# A helical minibinder against iron-containing propanol dehydrogenase

The target was an iron-containing NADPH-dependent propanol dehydrogenase from Enterobacteriaceae, possibly just one domain of it: MPQRLPGWRSARRGLGLNHAIAHQLGGQFHLPHGLANALLLTAVIRFNAGHPRAAKRYARLAKACGFCPADASDSTAINALIQQIERLKQRCALPSLAVALKEGRSQYSARIPAMVQAALADVTLRTNPRPASAGEIQELLEDLL

The starting design was an 89-residue minibinder: DEDEDEEERYEDISLFLMLIESFLNDEQREEFEEAMDELEDLDADALKKIIAKAIASAAKSYKGNPKAAKELKELKKNAIKFIKYYANQ

Predicted starting complex, target first:
């Protein structure tokens, strides 16, 4: 008998910041949600890796998927995870945020304060393993462009 | 111990699922999410099928790009390895 586990909603835990910001990129600039998630993912992983529990899980994922040797340090494993994601994005020719914003790019910086406030209020943020301040979300959004 | 291991499996699966979702357009993502929402249990066989379908859908978006097709094939292989690991916990 397969082990009964909570449904898919529980399987989304651990990346609340990714979802919270992706909602804003979709709402403000009409980016497809999956593209917004892809553009955010490595930045969010880097941010969350400042939290020891999240760092351990990212390292374990990288090792389990074969992105790095099983005996790699956690830091090496996390970097390998990030590099694997960036490689996949490049090989799939995903646009940069600057390209994906199109005409909306000129409004991006002006809309950052509104996106920060809405992301802080987004219910998905509460499932993120590392608390994120307004300043940290602002810096993340500024560094994306 | 067992509760902590189970919670970690959910969080690890979540990160992996986000990785897959990152290469889906909105229509493909909605189909993937609907299939996942219908899962009452984290059944390894059902999850493999859902992931294989999602990656096949992503591959349609990247027809004619052999580098992307190779990377999506590798992602599918890693997904099966990942699920097999968690099925054996």
């Amino acid at each position: 008998m397969p082990q009964r586990l909570p449904g898919w909603r529980s399987a989304r835990r651990g990346l609340g910041l990714n979802h919270a910001i992706a909602h804003q990129l979709g709402g403000q600039f009409h980016l497809p949600h999956g593209l917004a998630n892809a553009l955010l993912l490595t930045a969010v992983i880097r941010f969350n890796a400042g939290h020891p529990r999240a760092a351990k899980r990212y390292a374990r994922l990288a090792k389990a998927c074969g992105f790095c040797p099983a005996d790699a340090s956690d830091s090496t494993a996390i970097n390998a995870l990030i590099q694997q994601i960036e490689r996949l994005k490049q090989r799939c020719a995903l646009p940069s945020l600057a390209v994906a914003l199109k005409e909306g790019r000129s409004q991006y910086s002006a809309r950052i304060p509104a996106m920060v406030q809405a992301a802080l209020a987004d219910v998905t943020l509460r499932t993120n393993p590392r608390p994120a301040s307004a300043g940290e979300i602002q810096e993340l959004l500024e560094d994306l462009l | 111990d067992e509760d902590e291991d189970e919670e970690e499996r959910y969080e690890d699966i979540s990160l992996f699922l986000m990785l897959i979702e990152s290469f889906l357009n909105d229509e493909q993502r909605e189909e993937f999410e609907e299939a996942m929402d219908e899962l009452e249990d984290l059944d390894a066989d059902a999850l493999k099928k859902i992931i294989a379908k999602a990656i096949a859908s992503a591959a349609k978006s990247y027809k004619g790009n052999p580098k992307a097709a190779k990377e999506l094939k590798e992602l599918k292989k890693n997904a099966i390895k990942f699920i097999k690991y968690y099925a054996n916990q």

The site was a mostly helical, hydrophobic surface bordered by arginines. Binder helix 1 lay across target L15, L41, L61 and I85, helix 2 covered target W8, and helix 4 ran past target C65, L88 and C92. All structures and binding effects here are predictions, not measurements, and may be mistaken.

## Helices 1 and 2

The first step, R9→H/D37→L, left the design about as likely to bind, by the model, and was not kept. Binder R9 had no steady partner, and histidine only grazed target R60. Leucine at 37 still packed on target W8 but could not make the aspartate's hydrogen bond to it.

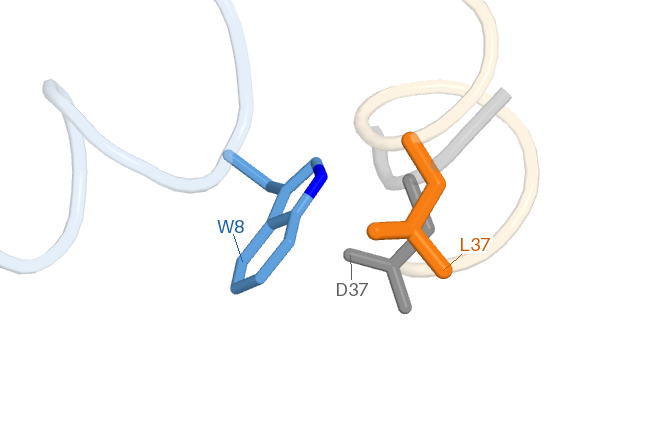
The binder's D37→L change beside target W8, with the old side chain gray, the new one orange and target residues blue. Each close-up shows one of several predicted models, with close polar atoms joined by dashes; a bond that most other predictions lack is treated as absent in the text.

E11→D made no real difference to predicted binding and was set aside. The shorter acid in helix 1 kept the salt bridge to target R57 and also packed on target G14, so either length seemed to serve.

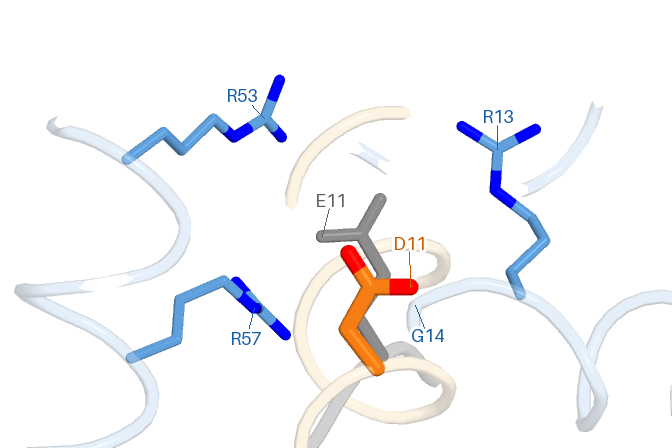
E11→D with target R13, G14, R53 and R57.

With L19→P, the model judged the design less likely to bind, and leucine stayed. It had packed on target I85, whereas proline met target L88, and binder S14 and S22 lost contacts too. Proline lacks a backbone NH and probably disturbed helix 1 where it crossed the site.

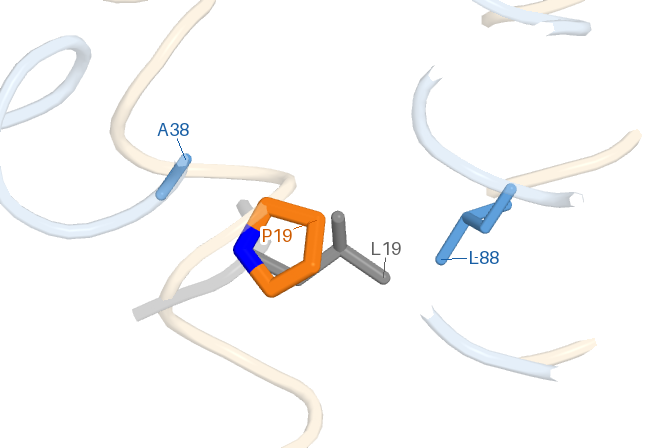
L19→P with target A38 and L88, the old binder laid onto the new pose.

D26→N did not shift the prediction and was dropped. In helix 2, the aspartate had only brushed target P32 and H33, and asparagine found no steady partner.

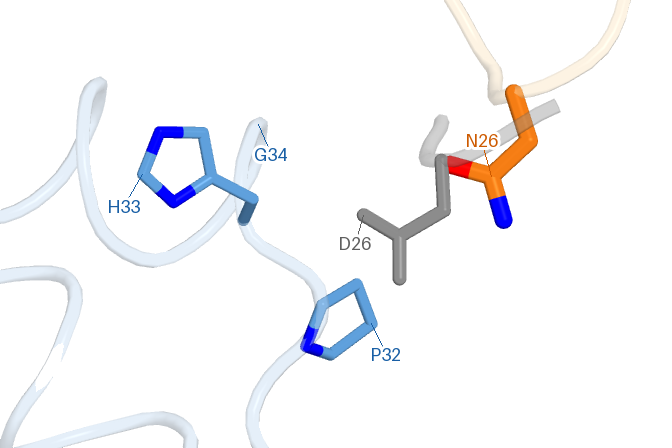
D26→N near target P32, H33 and G34.

## The surface from target C65 to L94

E21→D/N78→S made the design more likely to bind, by the model, and became the running best. Binder position 21 stayed marginal, lying near target G34 and N37. In helix 4, N78 had simply packed on target C65; serine kept that contact, hydrogen-bonded to the C65 backbone and packed on target F67. A small hydroxyl side chain plausibly fitted better there, but neither change was tested alone.

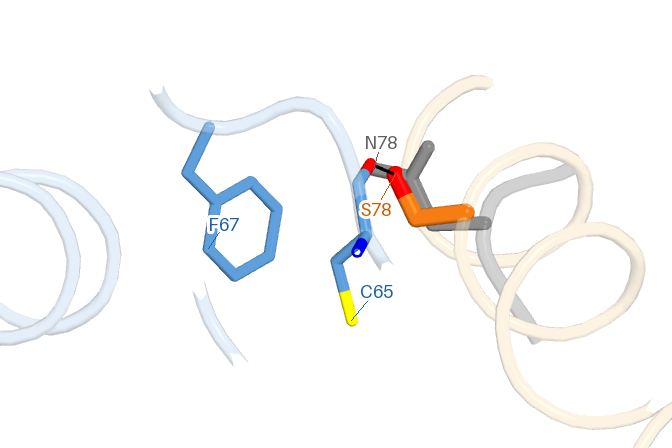
N78→S with target C65 and F67.

F23→Y raised the predicted likelihood of binding and was carried forward. In the running best, the phenylalanine had packed on target L88 and C92. Tyrosine held both, reached target L94 and hydrogen-bonded to the backbone of target K89. It presumably helped by keeping the ring on this hydrophobic patch while adding a polar tip, although that hydrogen bond did not persist in later models.

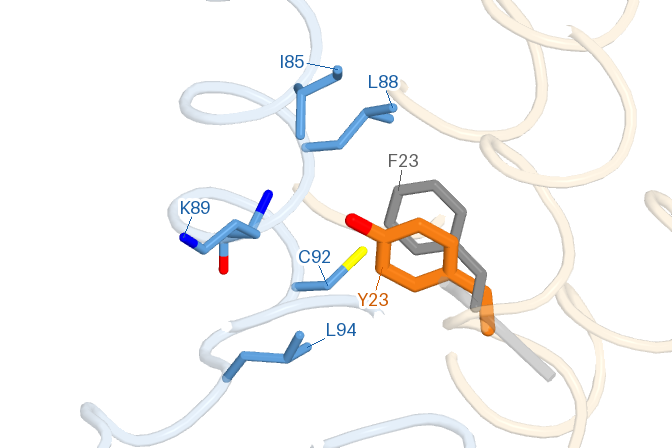
F23→Y among target I85, L88, K89, C92 and L94.

After E38→R, the design was neither more nor less likely to bind in the model, so the running best stood. The glutamate in helix 2 had only skimmed target R4, and arginine made no steady contact, which may be why reversing the charge mattered so little.

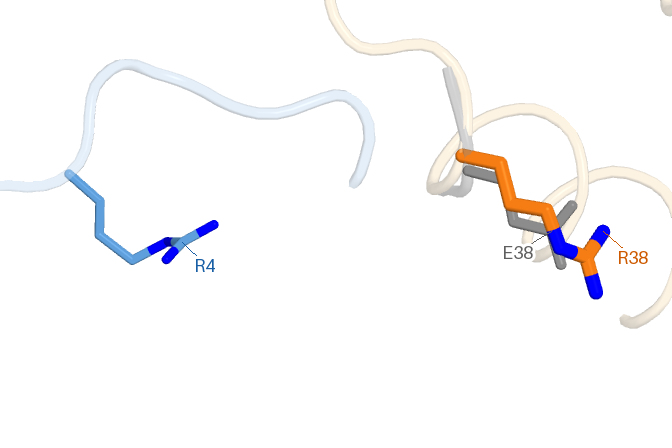
E38→R near target R4.

The next step, L19→I, gave a design the model found more likely to bind, and it became the running best. Leucine had packed on target F67 and I85; isoleucine kept only I85, while binder L72 gained contact with target C92. The branched side chain may have seated the helices a little differently, but the contacts did not clearly explain the gain.

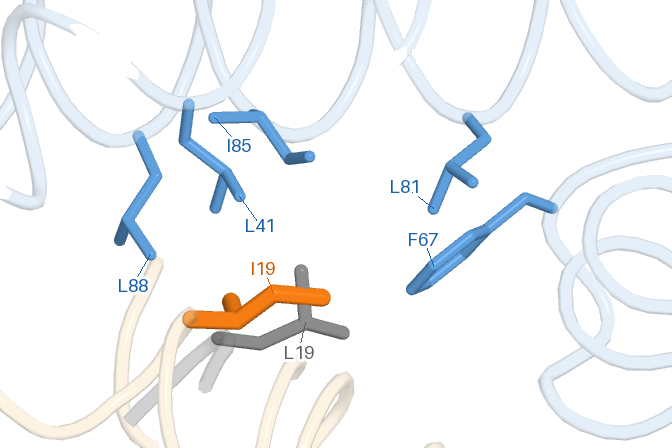
L19→I among target L41, F67, L81, I85 and L88.

By the model, S22→A made binding more likely, and it too was kept. Both side chains made only glancing contact with target G34, A38 and L94, so no new interaction accounted for the result. Alanine favors a helix more than serine does and has no hydroxyl to desolvate, and either property could have helped.

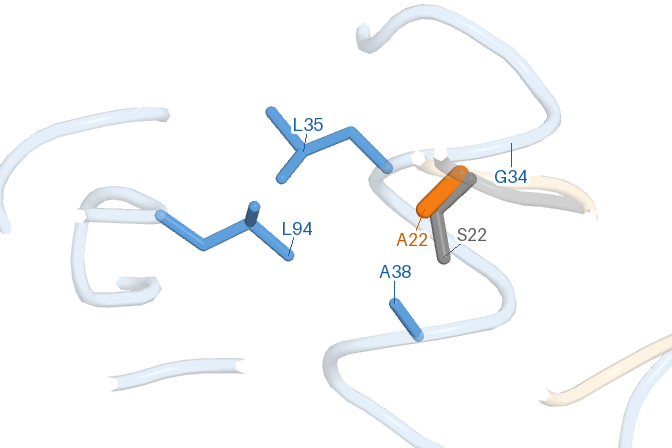
S22→A with target G34, L35, A38 and L94.

K67→A left the modelled chance of binding about level and was not adopted. The lysine in helix 4 had packed on target R91, which alanine scarcely reached. That contact between like-charged residues was apparently worth little.

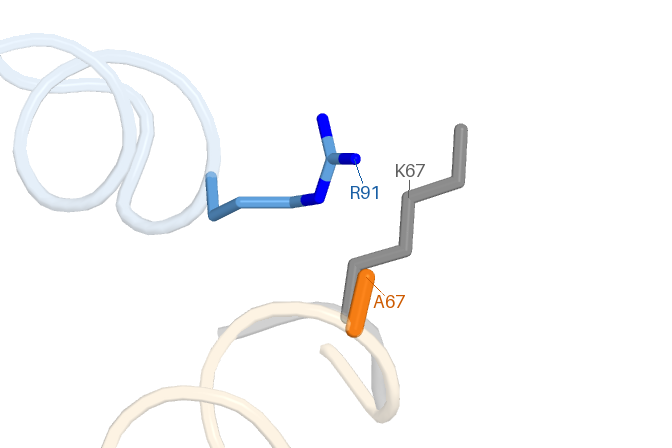
K67→A beside target R91.

The pair Y23→L/Y62→H was far less likely to bind, by the model, and was discarded. Leucine at 23 still packed on target L88 and C92 but lost L94, while histidine in helix 3 kept the tyrosine's contact with C92. Binder L72 also lost target L88, and binder F82 lost target A64. Removing two large rings near C92 may have loosened the packing, though the cost could not be assigned to either change.

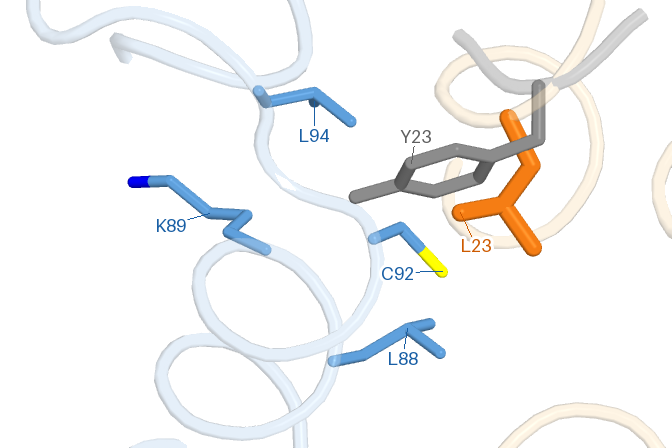
Y23→L with target L88, K89, C92 and L94.

## From target W8 across the helix 1 groove

For E38→D, the prediction was essentially unchanged, and glutamate stayed. Neither acid had a steady target contact, consistent with this binder position lying outside the interface.

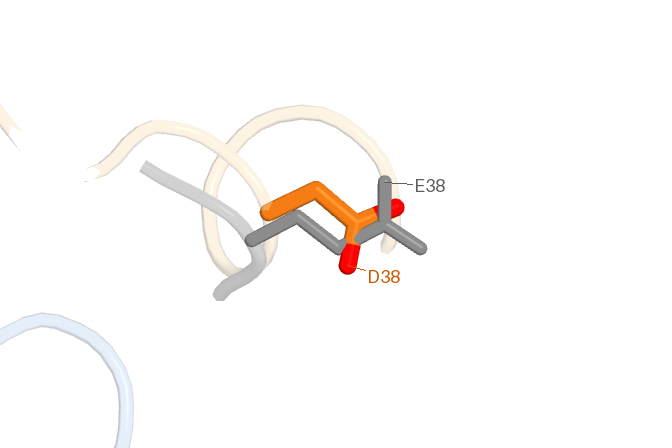
E38→D, with no target residue close enough to be drawn.

F82→L came out about as likely to bind in the model and was not retained. The phenylalanine in helix 4 had packed on target L61, A64 and C65, with a backbone hydrogen bond to A64. Leucine kept L61 and C65, and binder L75 picked up target F67. A smaller hydrophobic side chain seemed sufficient.

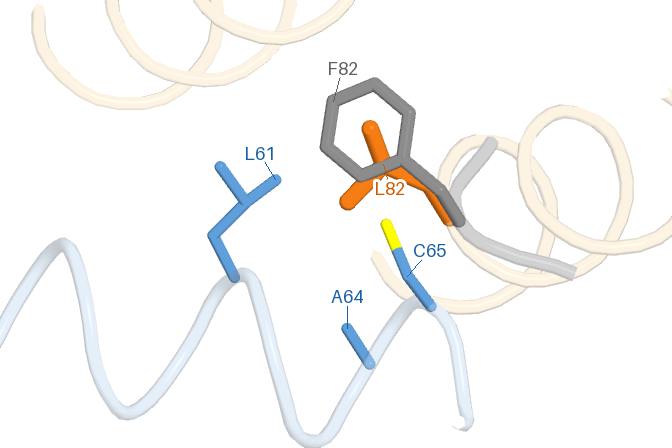
F82→L against target L61, A64 and C65.

The model saw no appreciable change in the likelihood of binding with L15→F/E33→Q, so the running best stayed. Binder L15 had sat among target L15, L41, I45, Y58 and L61. Phenylalanine traded target L15 for L81, and binder M18 lost target H19 and L41. Glutamine at 33 gave up the glutamate's packing on target W8, which binder Y10 and I13 now touched. The pocket appeared to accept a ring, though the two changes could have offset each other.

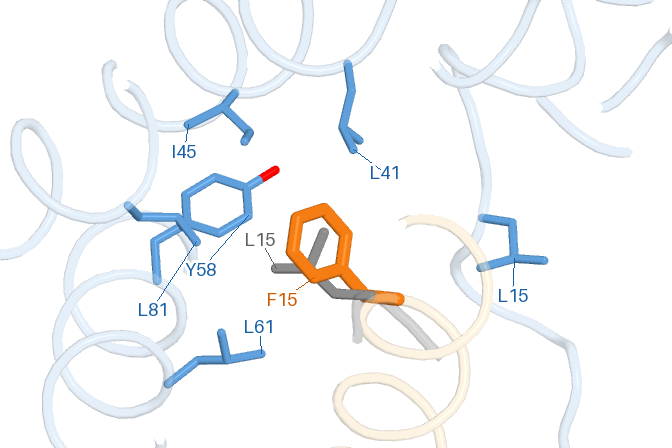
L15→F among target L15, L41, I45, Y58, L61 and L81.

D37→I had little effect on predicted binding and was passed over. The aspartate had hydrogen-bonded to target W8 and formed a salt bridge with target R9; isoleucine instead packed on target R4 and W8. As with leucine earlier, nonpolar contact seemed an adequate substitute.

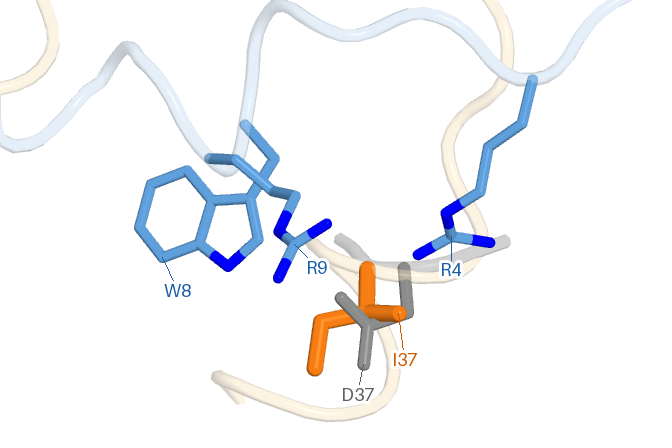
D37→I with target R4, W8 and R9.

Y10→N/Y23→M left the design far less likely to bind, by the model, and was rejected. Asparagine at 10 still packed on target A11. Methionine at 23, like leucine, kept target L88 and C92 but lost L94, and binder E71 lost its contacts with target Q84 and L88. Both large drops thus involved replacing binder Y23, which suggests that its ring mattered, although a second change accompanied it each time.

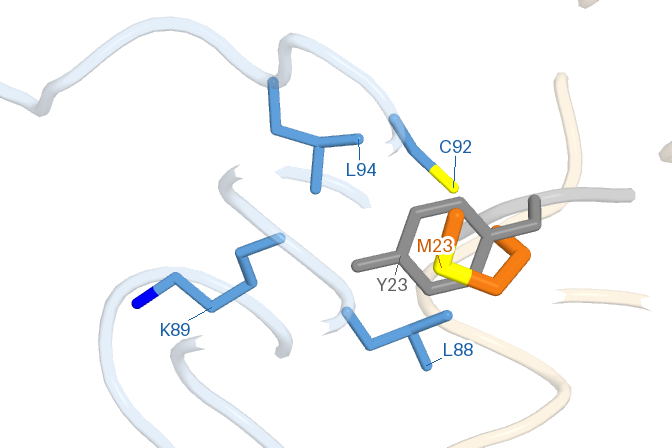
Y23→M with target L88, K89, C92 and L94.

## The whole interface

The best design carried L19→I/E21→D/S22→A/F23→Y/N78→S. By the model, it was far more likely to bind than the start, and its interface was confidently predicted.

Its sequence was: DEDEDEEERYEDISLFLMIIDAYLNDEQREEFEEAMDELEDLDADALKKIIAKAIASAAKSYKGNPKAAKELKELKKSAIKFIKYYANQ

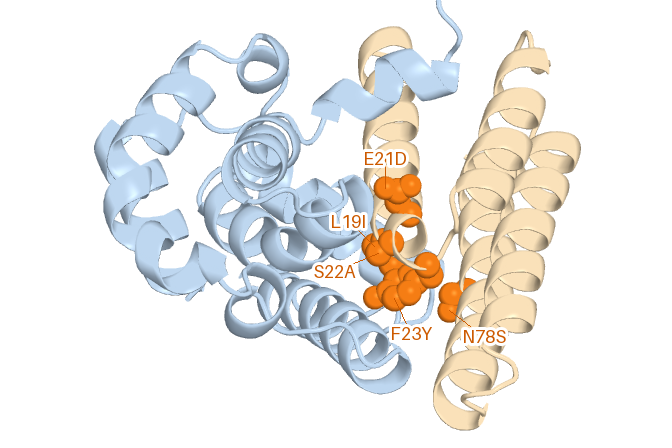
The final complex, with the target pale blue, the binder pale orange and the side chains that differ from the start as orange spheres.

The predictions favored a hydrophobic face on binder helix 1: leucine or phenylalanine at 15 in the pocket around target I45, Y58 and L61, isoleucine at 19 against target I85, alanine at 22, and tyrosine at 23 over target L88, C92 and L94. Binder M18, never varied, packed beside target N18 and H19. Helix 4 supplied a hydrophobic side chain at 82 and a serine at 78 against target C65, the serine favored only in company with D21.

Around this core, binder E8, E11 and D12 paired with the cluster of target R53, R57 and R60, and binder E71 with target R87; of these, only position 11 was varied, and either acid suited it. Binder positions 26, 37, 38 and 67 tolerated the substitutions tried. The predictions argued against proline at 19 and, less cleanly, against trading the ring at 23 for an aliphatic side chain.